Target: Tctex1 domain-containing protein 1 from Trachymyrmex zeteki, MEPQNPFKIDLVDKIVKSVMNNRLDEIAYDDAEATKLCGDIAAEIRRRVKKLNFDRHKIIVTVTIIEKASQSVETTLGFLWDSERDKYSVFSFEGRTFHAQCSVFGVYYE
Starting binder, a minibinder of 80 residues: QLTFEEVFEEFKEELEEEAEEEEEEDEEDFKGILQEIKVGNEPYFIAIKISKSKIVVTAFRIENGKKIPQPIPVVVDEDQ

The structures and the binding outcomes on this page all come from a structure prediction model; none has been measured.

### F4I/L15M/E36K

The first candidate changes three binder residues. F4, on helix 1, packs on the target's T76, L77 and G78. L15, further along that helix, packs on L80. E36, on strand 1, pairs backbone to backbone with T76. For the F4I/L15M/E36K variant, binding to the target probably deteriorates. I4 keeps only T76, while M15 still reaches L80 and K36 keeps its backbone pairing. The smaller, non-aromatic side chain at 4 may cover less of the target, but the three substitutions are not separated. The template stays as it was.

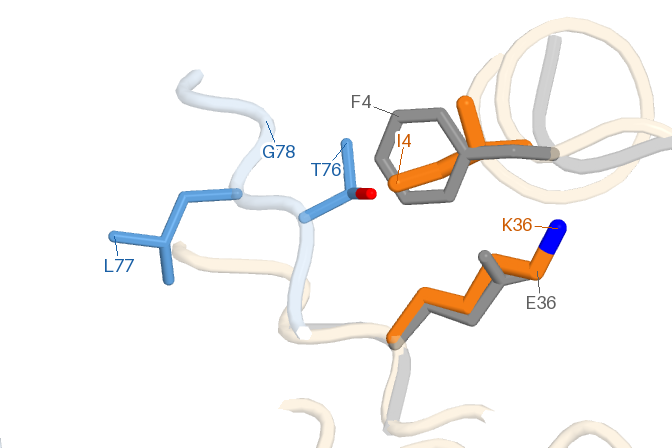
F4I and E36K, with T76, L77 and G78 of the target; old side chains are gray, new ones orange and target residues blue. Throughout, dashed lines are the polar contacts of just the one model drawn; a bond that most other predictions lack is treated as absent in the text.

### S53N

S53 sits in a loop of the binder and has no steady contact with the target. What S53N does, basically, is leave predicted binding about as it was. N53 finds no steady partner either. Nearby, Q80 picks up packing on the target's K58 while D79 loses it. Exchanging one small polar residue for another away from the contact surface plausibly costs little. The template is unchanged.

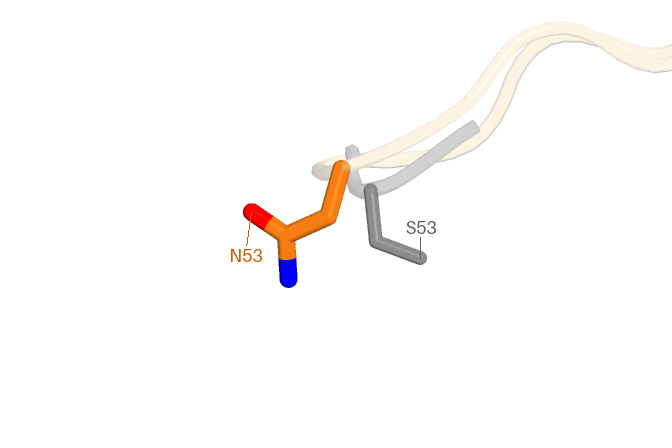
S53N, with no target residue close enough to be drawn.

### F4Q/I50G/E78G

F4 again holds T76, L77 and G78. I50, on strand 2 of the binder, packs on the target's I60 and V107, and E78, in a loop near the C-terminus, lies loosely near R46, I59 and I60. The model suggests that F4Q/I50G/E78G leaves affinity for the target far lower than before. Q4 has no steady contact, and G50 keeps only a backbone hydrogen bond to Y109. G78 is left near R46 alone. Two nonpolar side chains disappear from nonpolar surroundings, which probably hurts, though the shares of the three edits are unknown. The template stands.

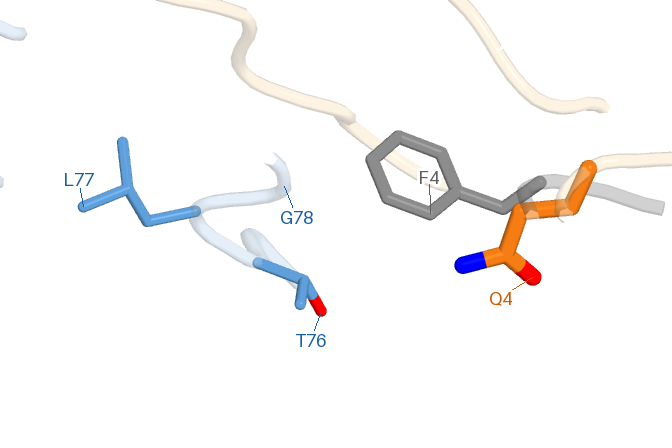
F4Q, with T76, L77 and G78 of the target.

### L34D

L34 lies in the middle of strand 1, where its backbone pairs with the backbone of the target's G78. L34D is, by prediction, highly unfavorable for binding. The model no longer settles on a reliable placement for the binder, so there are no new contacts to interpret. A charged side chain in place of a large nonpolar one probably disturbs this strand or its surroundings. The template keeps L34.

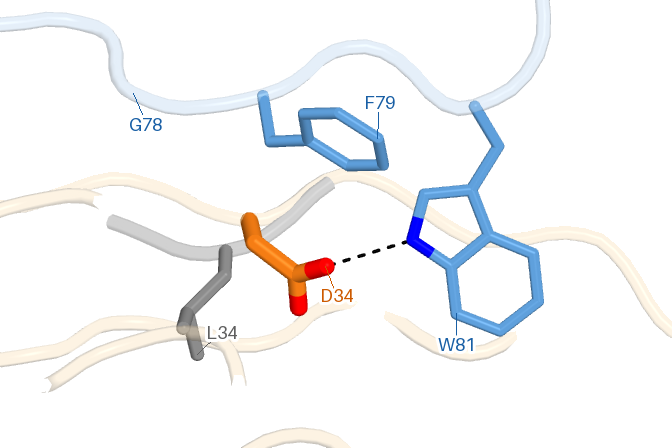
L34D, with G78, F79 and W81 of the target.

### D77S

D77, on strand 5 of the binder, packs on the target's A42 and R46, forms a salt bridge with R46 and pairs its backbone with V61. If I had to sum up D77S in a word, it'd be better, as far as the model can tell. S77 still packs on A42, hydrogen-bonds to R46 and keeps the V61 pairing. P73 also gains packing and backbone pairing with I65, while I48 loses F105. A small, uncharged polar group seems to be enough beside R46, although the contacts do not fully explain the gain. D77S is carried forward into the template.

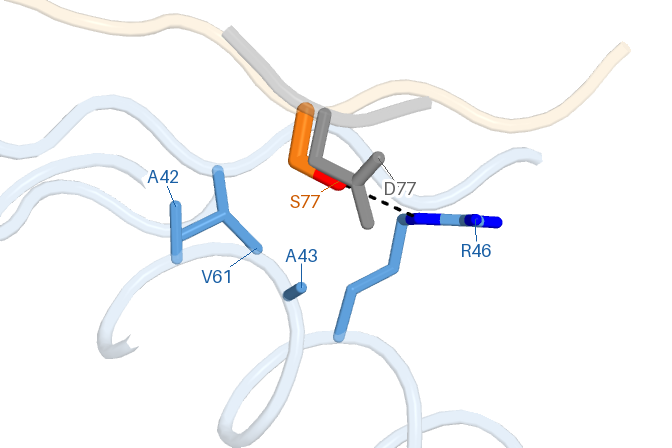
D77S, with A42, A43, R46 and V61 of the target.

### P73Y/V75E/S77D

This candidate alters three residues around strand 5. P73 packs on the target's A34 and I65 and has backbone hydrogen bonds to T64 and I65. V75 packs on T35, C38 and G39 and pairs with V63. S77 makes the A42, R46 and V61 contacts described above. It is binding to the target that is assessed for the P73Y/V75E/S77D variant; the variant is predicted to bind less strongly than the running best. The strand slides along the target: Y73 now pairs with V63, E75 with V61 and D77 with I59. E75 packs on A42, A43 and R46, and D77 makes salt bridges with R46 and K50. The acidic groups may be drawn towards those basic residues at the expense of the original pairing. The three edits cannot be told apart, and the template is kept.

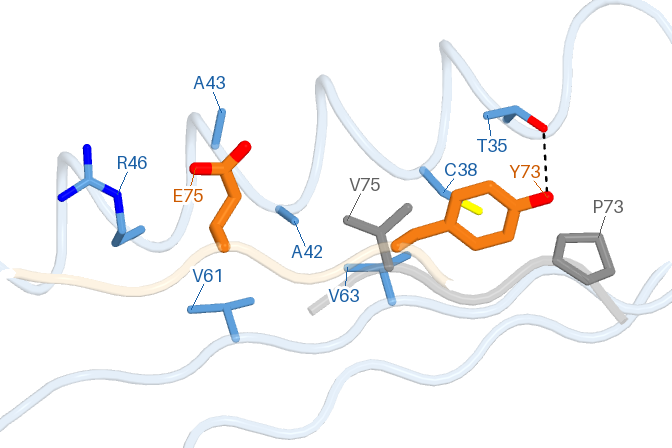
P73Y and V75E, with the old binder laid onto the new pose and T35, C38, A42, A43, R46, V61 and V63 of the target.

### K12R

K12, on helix 1, packs on the target's L80. For the K12R variant, binding to the target probably persists about unchanged. R12 packs on the same leucine. Both side chains are long and positively charged, so the swap is a mild one. The template retains K12.

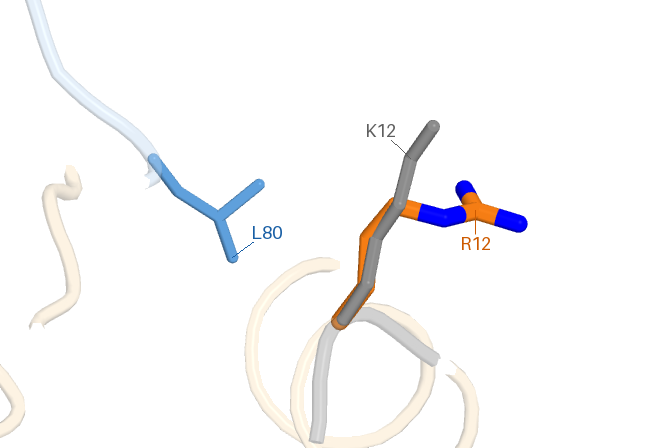
K12R, with L80 of the target.

### G32F/I33V/I72L

G32 and I33 are neighbors on strand 1. G32 pairs backbone to backbone with the target's L80, and I33 packs on F79, W81 and F105. I72, in the loop before strand 5, lies loosely near T64 and I66. What G32F/I33V/I72L does, basically, is sharply reduce predicted binding. F32 keeps the backbone pairing, V33 keeps all three of its partners and L72 now packs on I66. However, F8, F11 and L15 on helix 1 all lose L80. The bulky ring at 32 may crowd the helix away from that leucine, though the edits were made together. The template does not change.

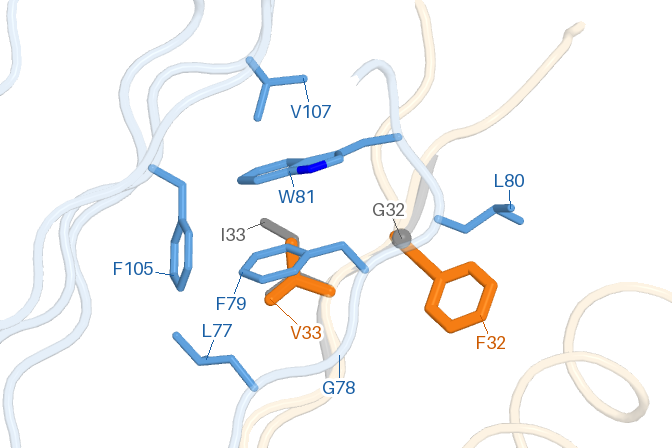
G32F and I33V, with L77, G78, F79, L80, W81, F105 and V107 of the target.

### K31H

K31, at the start of strand 1, packs on the target's W81 and D86, forms a salt bridge with D86 and hydrogen-bonds through its side chain to the backbone of Y108. The model suggests that K31H leaves affinity for the target lower than before. H31 packs on W81 and V107 and hydrogen-bonds to D86, but the salt bridge and the Y108 bond are gone. Histidine is shorter than lysine and less reliably charged, so it probably answers the acidic D86 less well. K31 remains in the template.

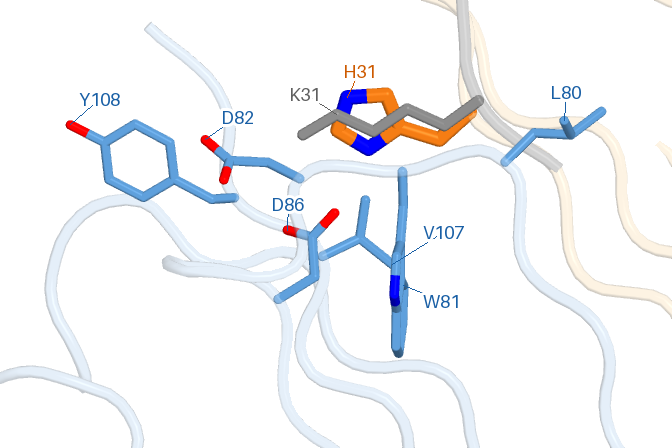
K31H, with L80, W81, D82, D86, V107 and Y108 of the target.

### D79Y

D79, near the binder's C-terminus, makes salt bridges with the target's R46 and K50, packs on K50, K58 and I59, and pairs with the backbone of I59. D79Y is, by prediction, unfavorable for binding. Y79 makes only loose contact with K58, and all of those bonds disappear. The likely reason is the loss of a negative charge facing two basic residues. The template keeps D79.

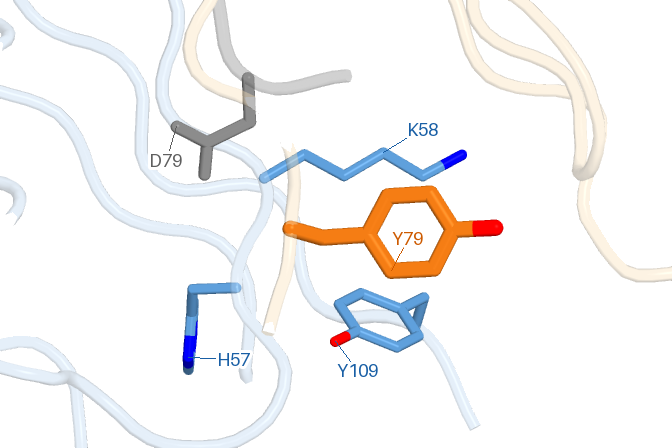
D79Y, with the old binder laid onto the new pose and H57, K58 and Y109 of the target.

### K12R/K31M/I50F

K12R returns here with two other substitutions. K12 packs on the target's L80, K31 holds W81, D86 and the backbone of Y108, and I50 packs on I60 and V107. If I had to sum up K12R/K31M/I50F in a word, it'd be worse, and by a wide margin in the model's view. R12 stays on L80. M31 packs on L80 and W81 but has no bond to D86, and F50 touches W81 and V107 instead of I60. An uncharged residue at 31 cannot answer D86, which probably contributes; how much F50 adds is unclear. The template is unchanged.

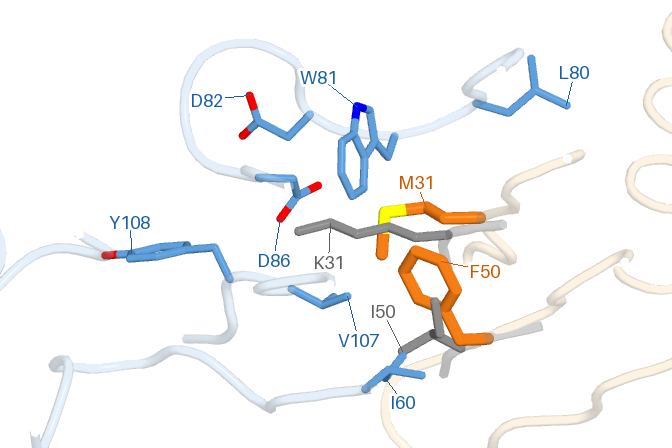
K31M and I50F, with I60, L80, W81, D82, D86, V107 and Y108 of the target.

### K12Q/G32Y/K38E

K12 packs on the target's L80, G32 pairs with the backbone of the same residue, and K38, late in strand 1, pairs with the backbone of E74. It is binding to the target that is assessed for the K12Q/G32Y/K38E variant; the variant is predicted to bind far less strongly than the running best. Q12 still packs on L80, as does Y32, but F11 and L15 lose it. E38 keeps its pairing yet places a negative charge close to the negative E74. That repulsion and the bulk at 32 are both plausible causes, and neither is isolated. The template stays.

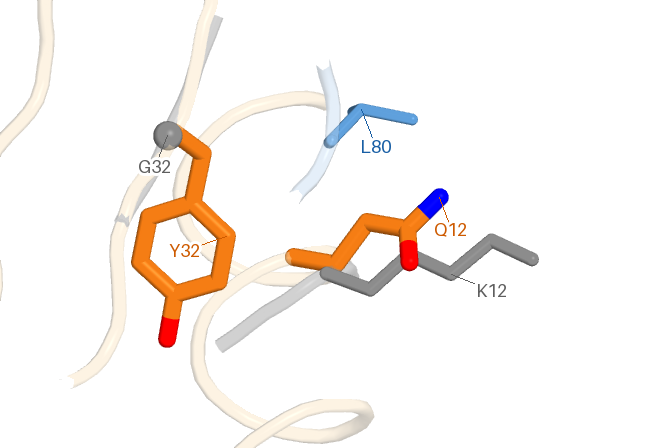
K12Q and G32Y, with L80 of the target.

### G32K

This candidate changes position 32 alone, where G32 pairs with the backbone of the target's L80. For the G32K variant, binding to the target probably deteriorates. K32 keeps the pairing and packs on L80 itself, but F8, F11 and L15 lose that leucine. A long side chain seems to take the place of the helix's nonpolar residues. G32 is retained in the template.

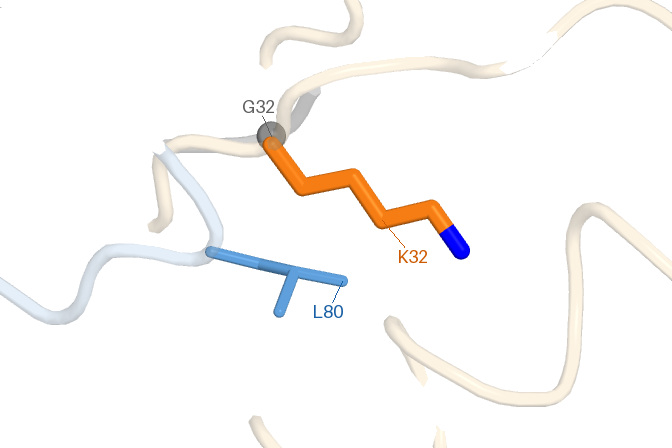
G32K, with L80 of the target.

### G40H

G40 follows strand 1 and pairs its backbone with that of the target's S72. What G40H does, basically, is reduce predicted binding. H40 lies loosely near S70 and S72 without the pairing, and P73 loses its packing on I65. The larger side chain may not fit the close approach that glycine allows. The template keeps G40.

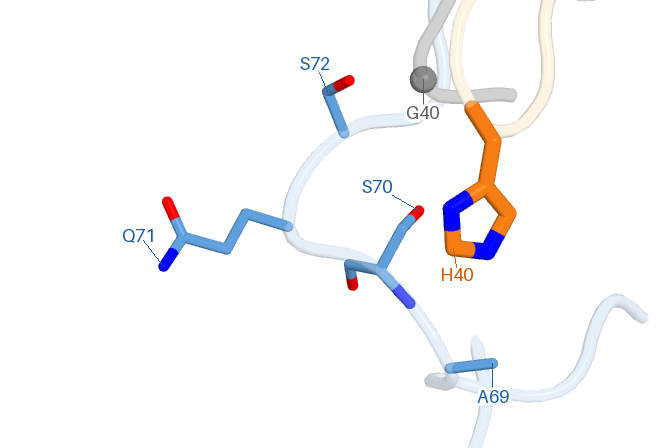
G40H, with A69, S70, Q71 and S72 of the target.

### K38H

K38 appears on its own this time, its backbone paired with that of the target's E74. The model suggests that K38H leaves affinity for the target lower than before. H38 keeps the pairing, while P73, elsewhere, loses I65. Histidine carries less positive charge than lysine, which may suit the acidic E74 less well, but the contacts show no direct cause. K38 stays in the template.

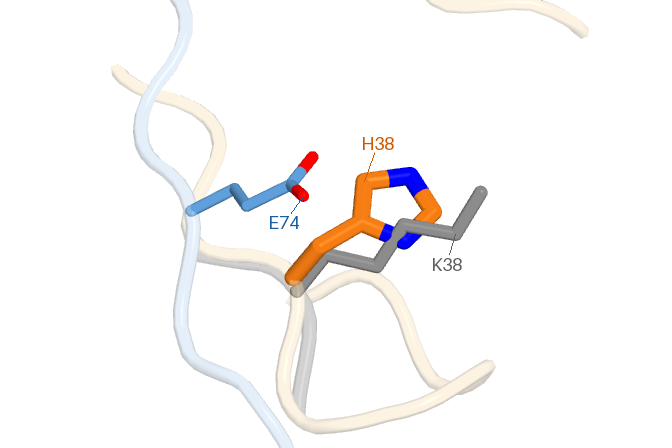
K38H, with E74 of the target.

### S51I/S53N/E78Y

S51, at the end of strand 2, lies loosely near the target's K58. S53 has no steady contact, and E78 packs on I60. S51I/S53N/E78Y is, by prediction, favorable for binding. I51 has no steady partner, but N53 now packs on K58 and makes a backbone hydrogen bond to it, and Y78 packs on I60. I48 regains F105, while F11 loses L80 and I50 loses I60. An aromatic ring probably suits the nonpolar I60 better than an acid does, though the gain belongs to the set. All three substitutions join D77S in the template.

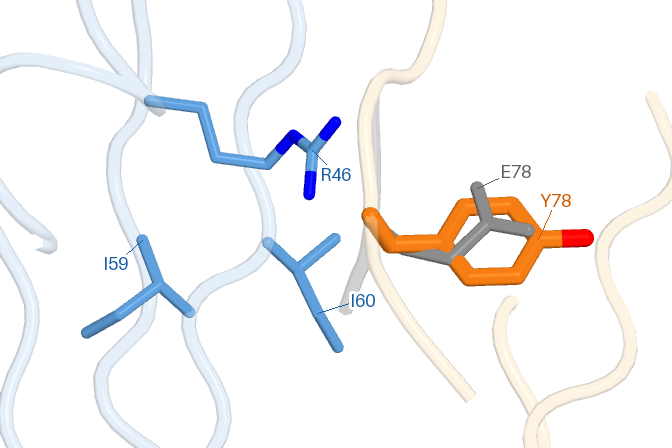
E78Y, with R46, I59 and I60 of the target.

### V74H

V74, on strand 5, packs on the target's T64. If I had to sum up V74H in a word, it'd be neutral, or close to it, according to the model. H74 still packs on T64. I72 gains I66, while P73 loses I65 and I46 loses T62. A polar threonine can plausibly accept either neighbor. The template keeps V74.

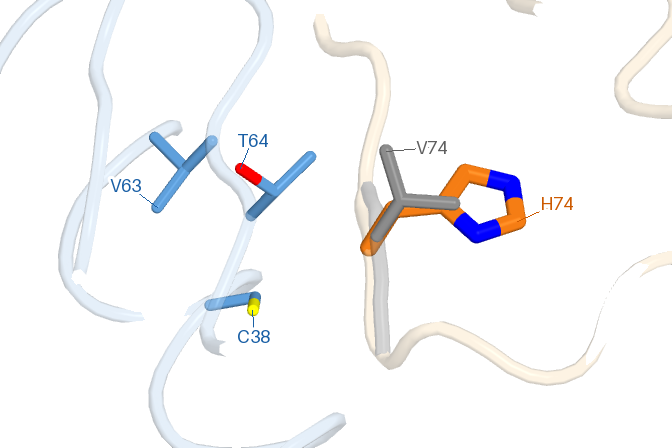
V74H, with C38, V63 and T64 of the target.

### I37T

I37, on strand 1, packs on the target's T64. It is binding to the target that is assessed for the I37T variant; the variant is predicted to bind about as strongly as the running best. T37 loses that packing and lies loosely near I66, V73, E74, T75 and Q101. These surroundings are partly polar, which may be why the smaller, more polar residue is tolerated. The template retains I37.

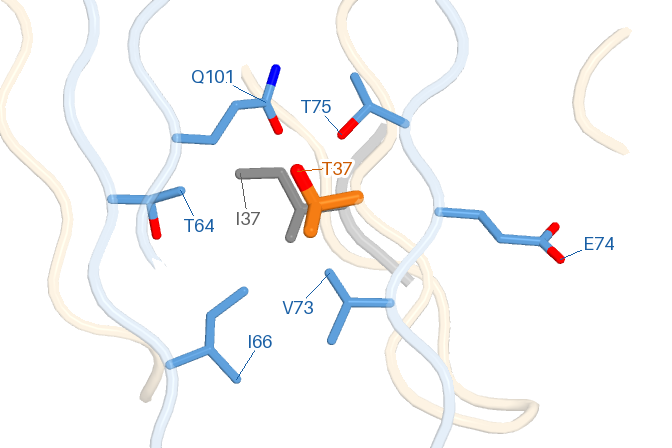
I37T, with T64, I66, V73, E74, T75 and Q101 of the target.

### V75A

V75, on strand 5, packs on the target's C38 and G39 and pairs with the backbone of V63. For the V75A variant, binding to the target probably persists about unchanged. A75 keeps C38 and the pairing but loses G39. A smaller nonpolar side chain seems sufficient here. The template keeps V75.

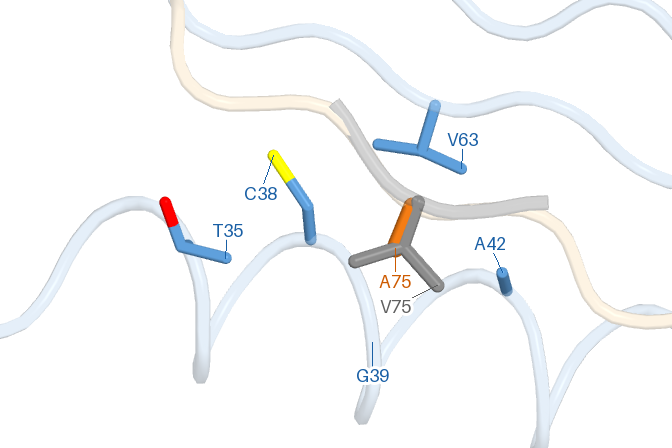
V75A, with T35, C38, G39, A42 and V63 of the target.

### The resulting design

The best design carries D77S, S51I, S53N and E78Y, and is predicted to bind far more strongly than the starting binder.

Final binder: QLTFEEVFEEFKEELEEEAEEEEEEDEEDFKGILQEIKVGNEPYFIAIKIIKNKIVVTAFRIENGKKIPQPIPVVVSYDQ

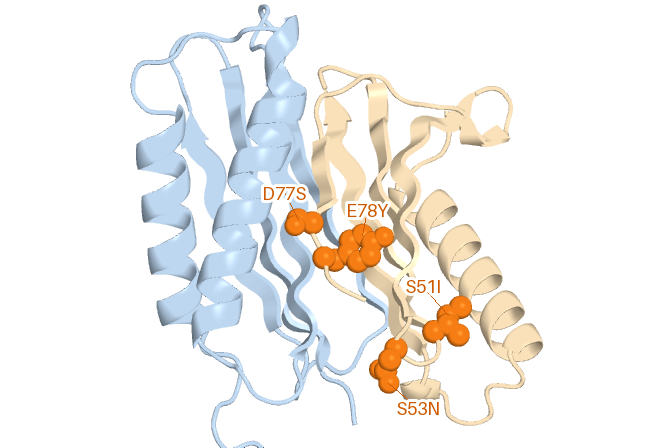
The whole final complex, with the target pale blue, the binder pale orange and the side chains that differ from the start as orange spheres.

### What this target wants from a binder

The predictions favor a binder whose strands 1 and 5 both pair with strands of the target. On strand 1, position 32 is best left as glycine: every larger residue tried there comes with lost helix contacts to L80 and weaker predicted binding. Glycine is also favored at 40, and nonpolar leucine at 34, where an acid is very costly. Position 31 needs a long, positively charged side chain for D86. Lysine is preferred at 38, near E74, although the evidence against an acid there comes from a combined candidate.

Helix 1 should offer nonpolar residues to the stretch from T76 to L80. F4 looks valuable, but it was only changed alongside other residues, as was I50 on strand 2. Position 12 accepts lysine or arginine.

On strand 5, a small polar serine at 77 is favored beside R46, and an acid belongs at 79, facing R46 and K50. Position 75 tolerates a small nonpolar residue. Tyrosine at 78, over I60, belongs to a favorable set but is untested alone. Positions 37, 53 and 74 look forgiving. The main things to avoid are bulk where the backbones pair closely, acids near E74, and the loss of charges that face opposite charges on the target.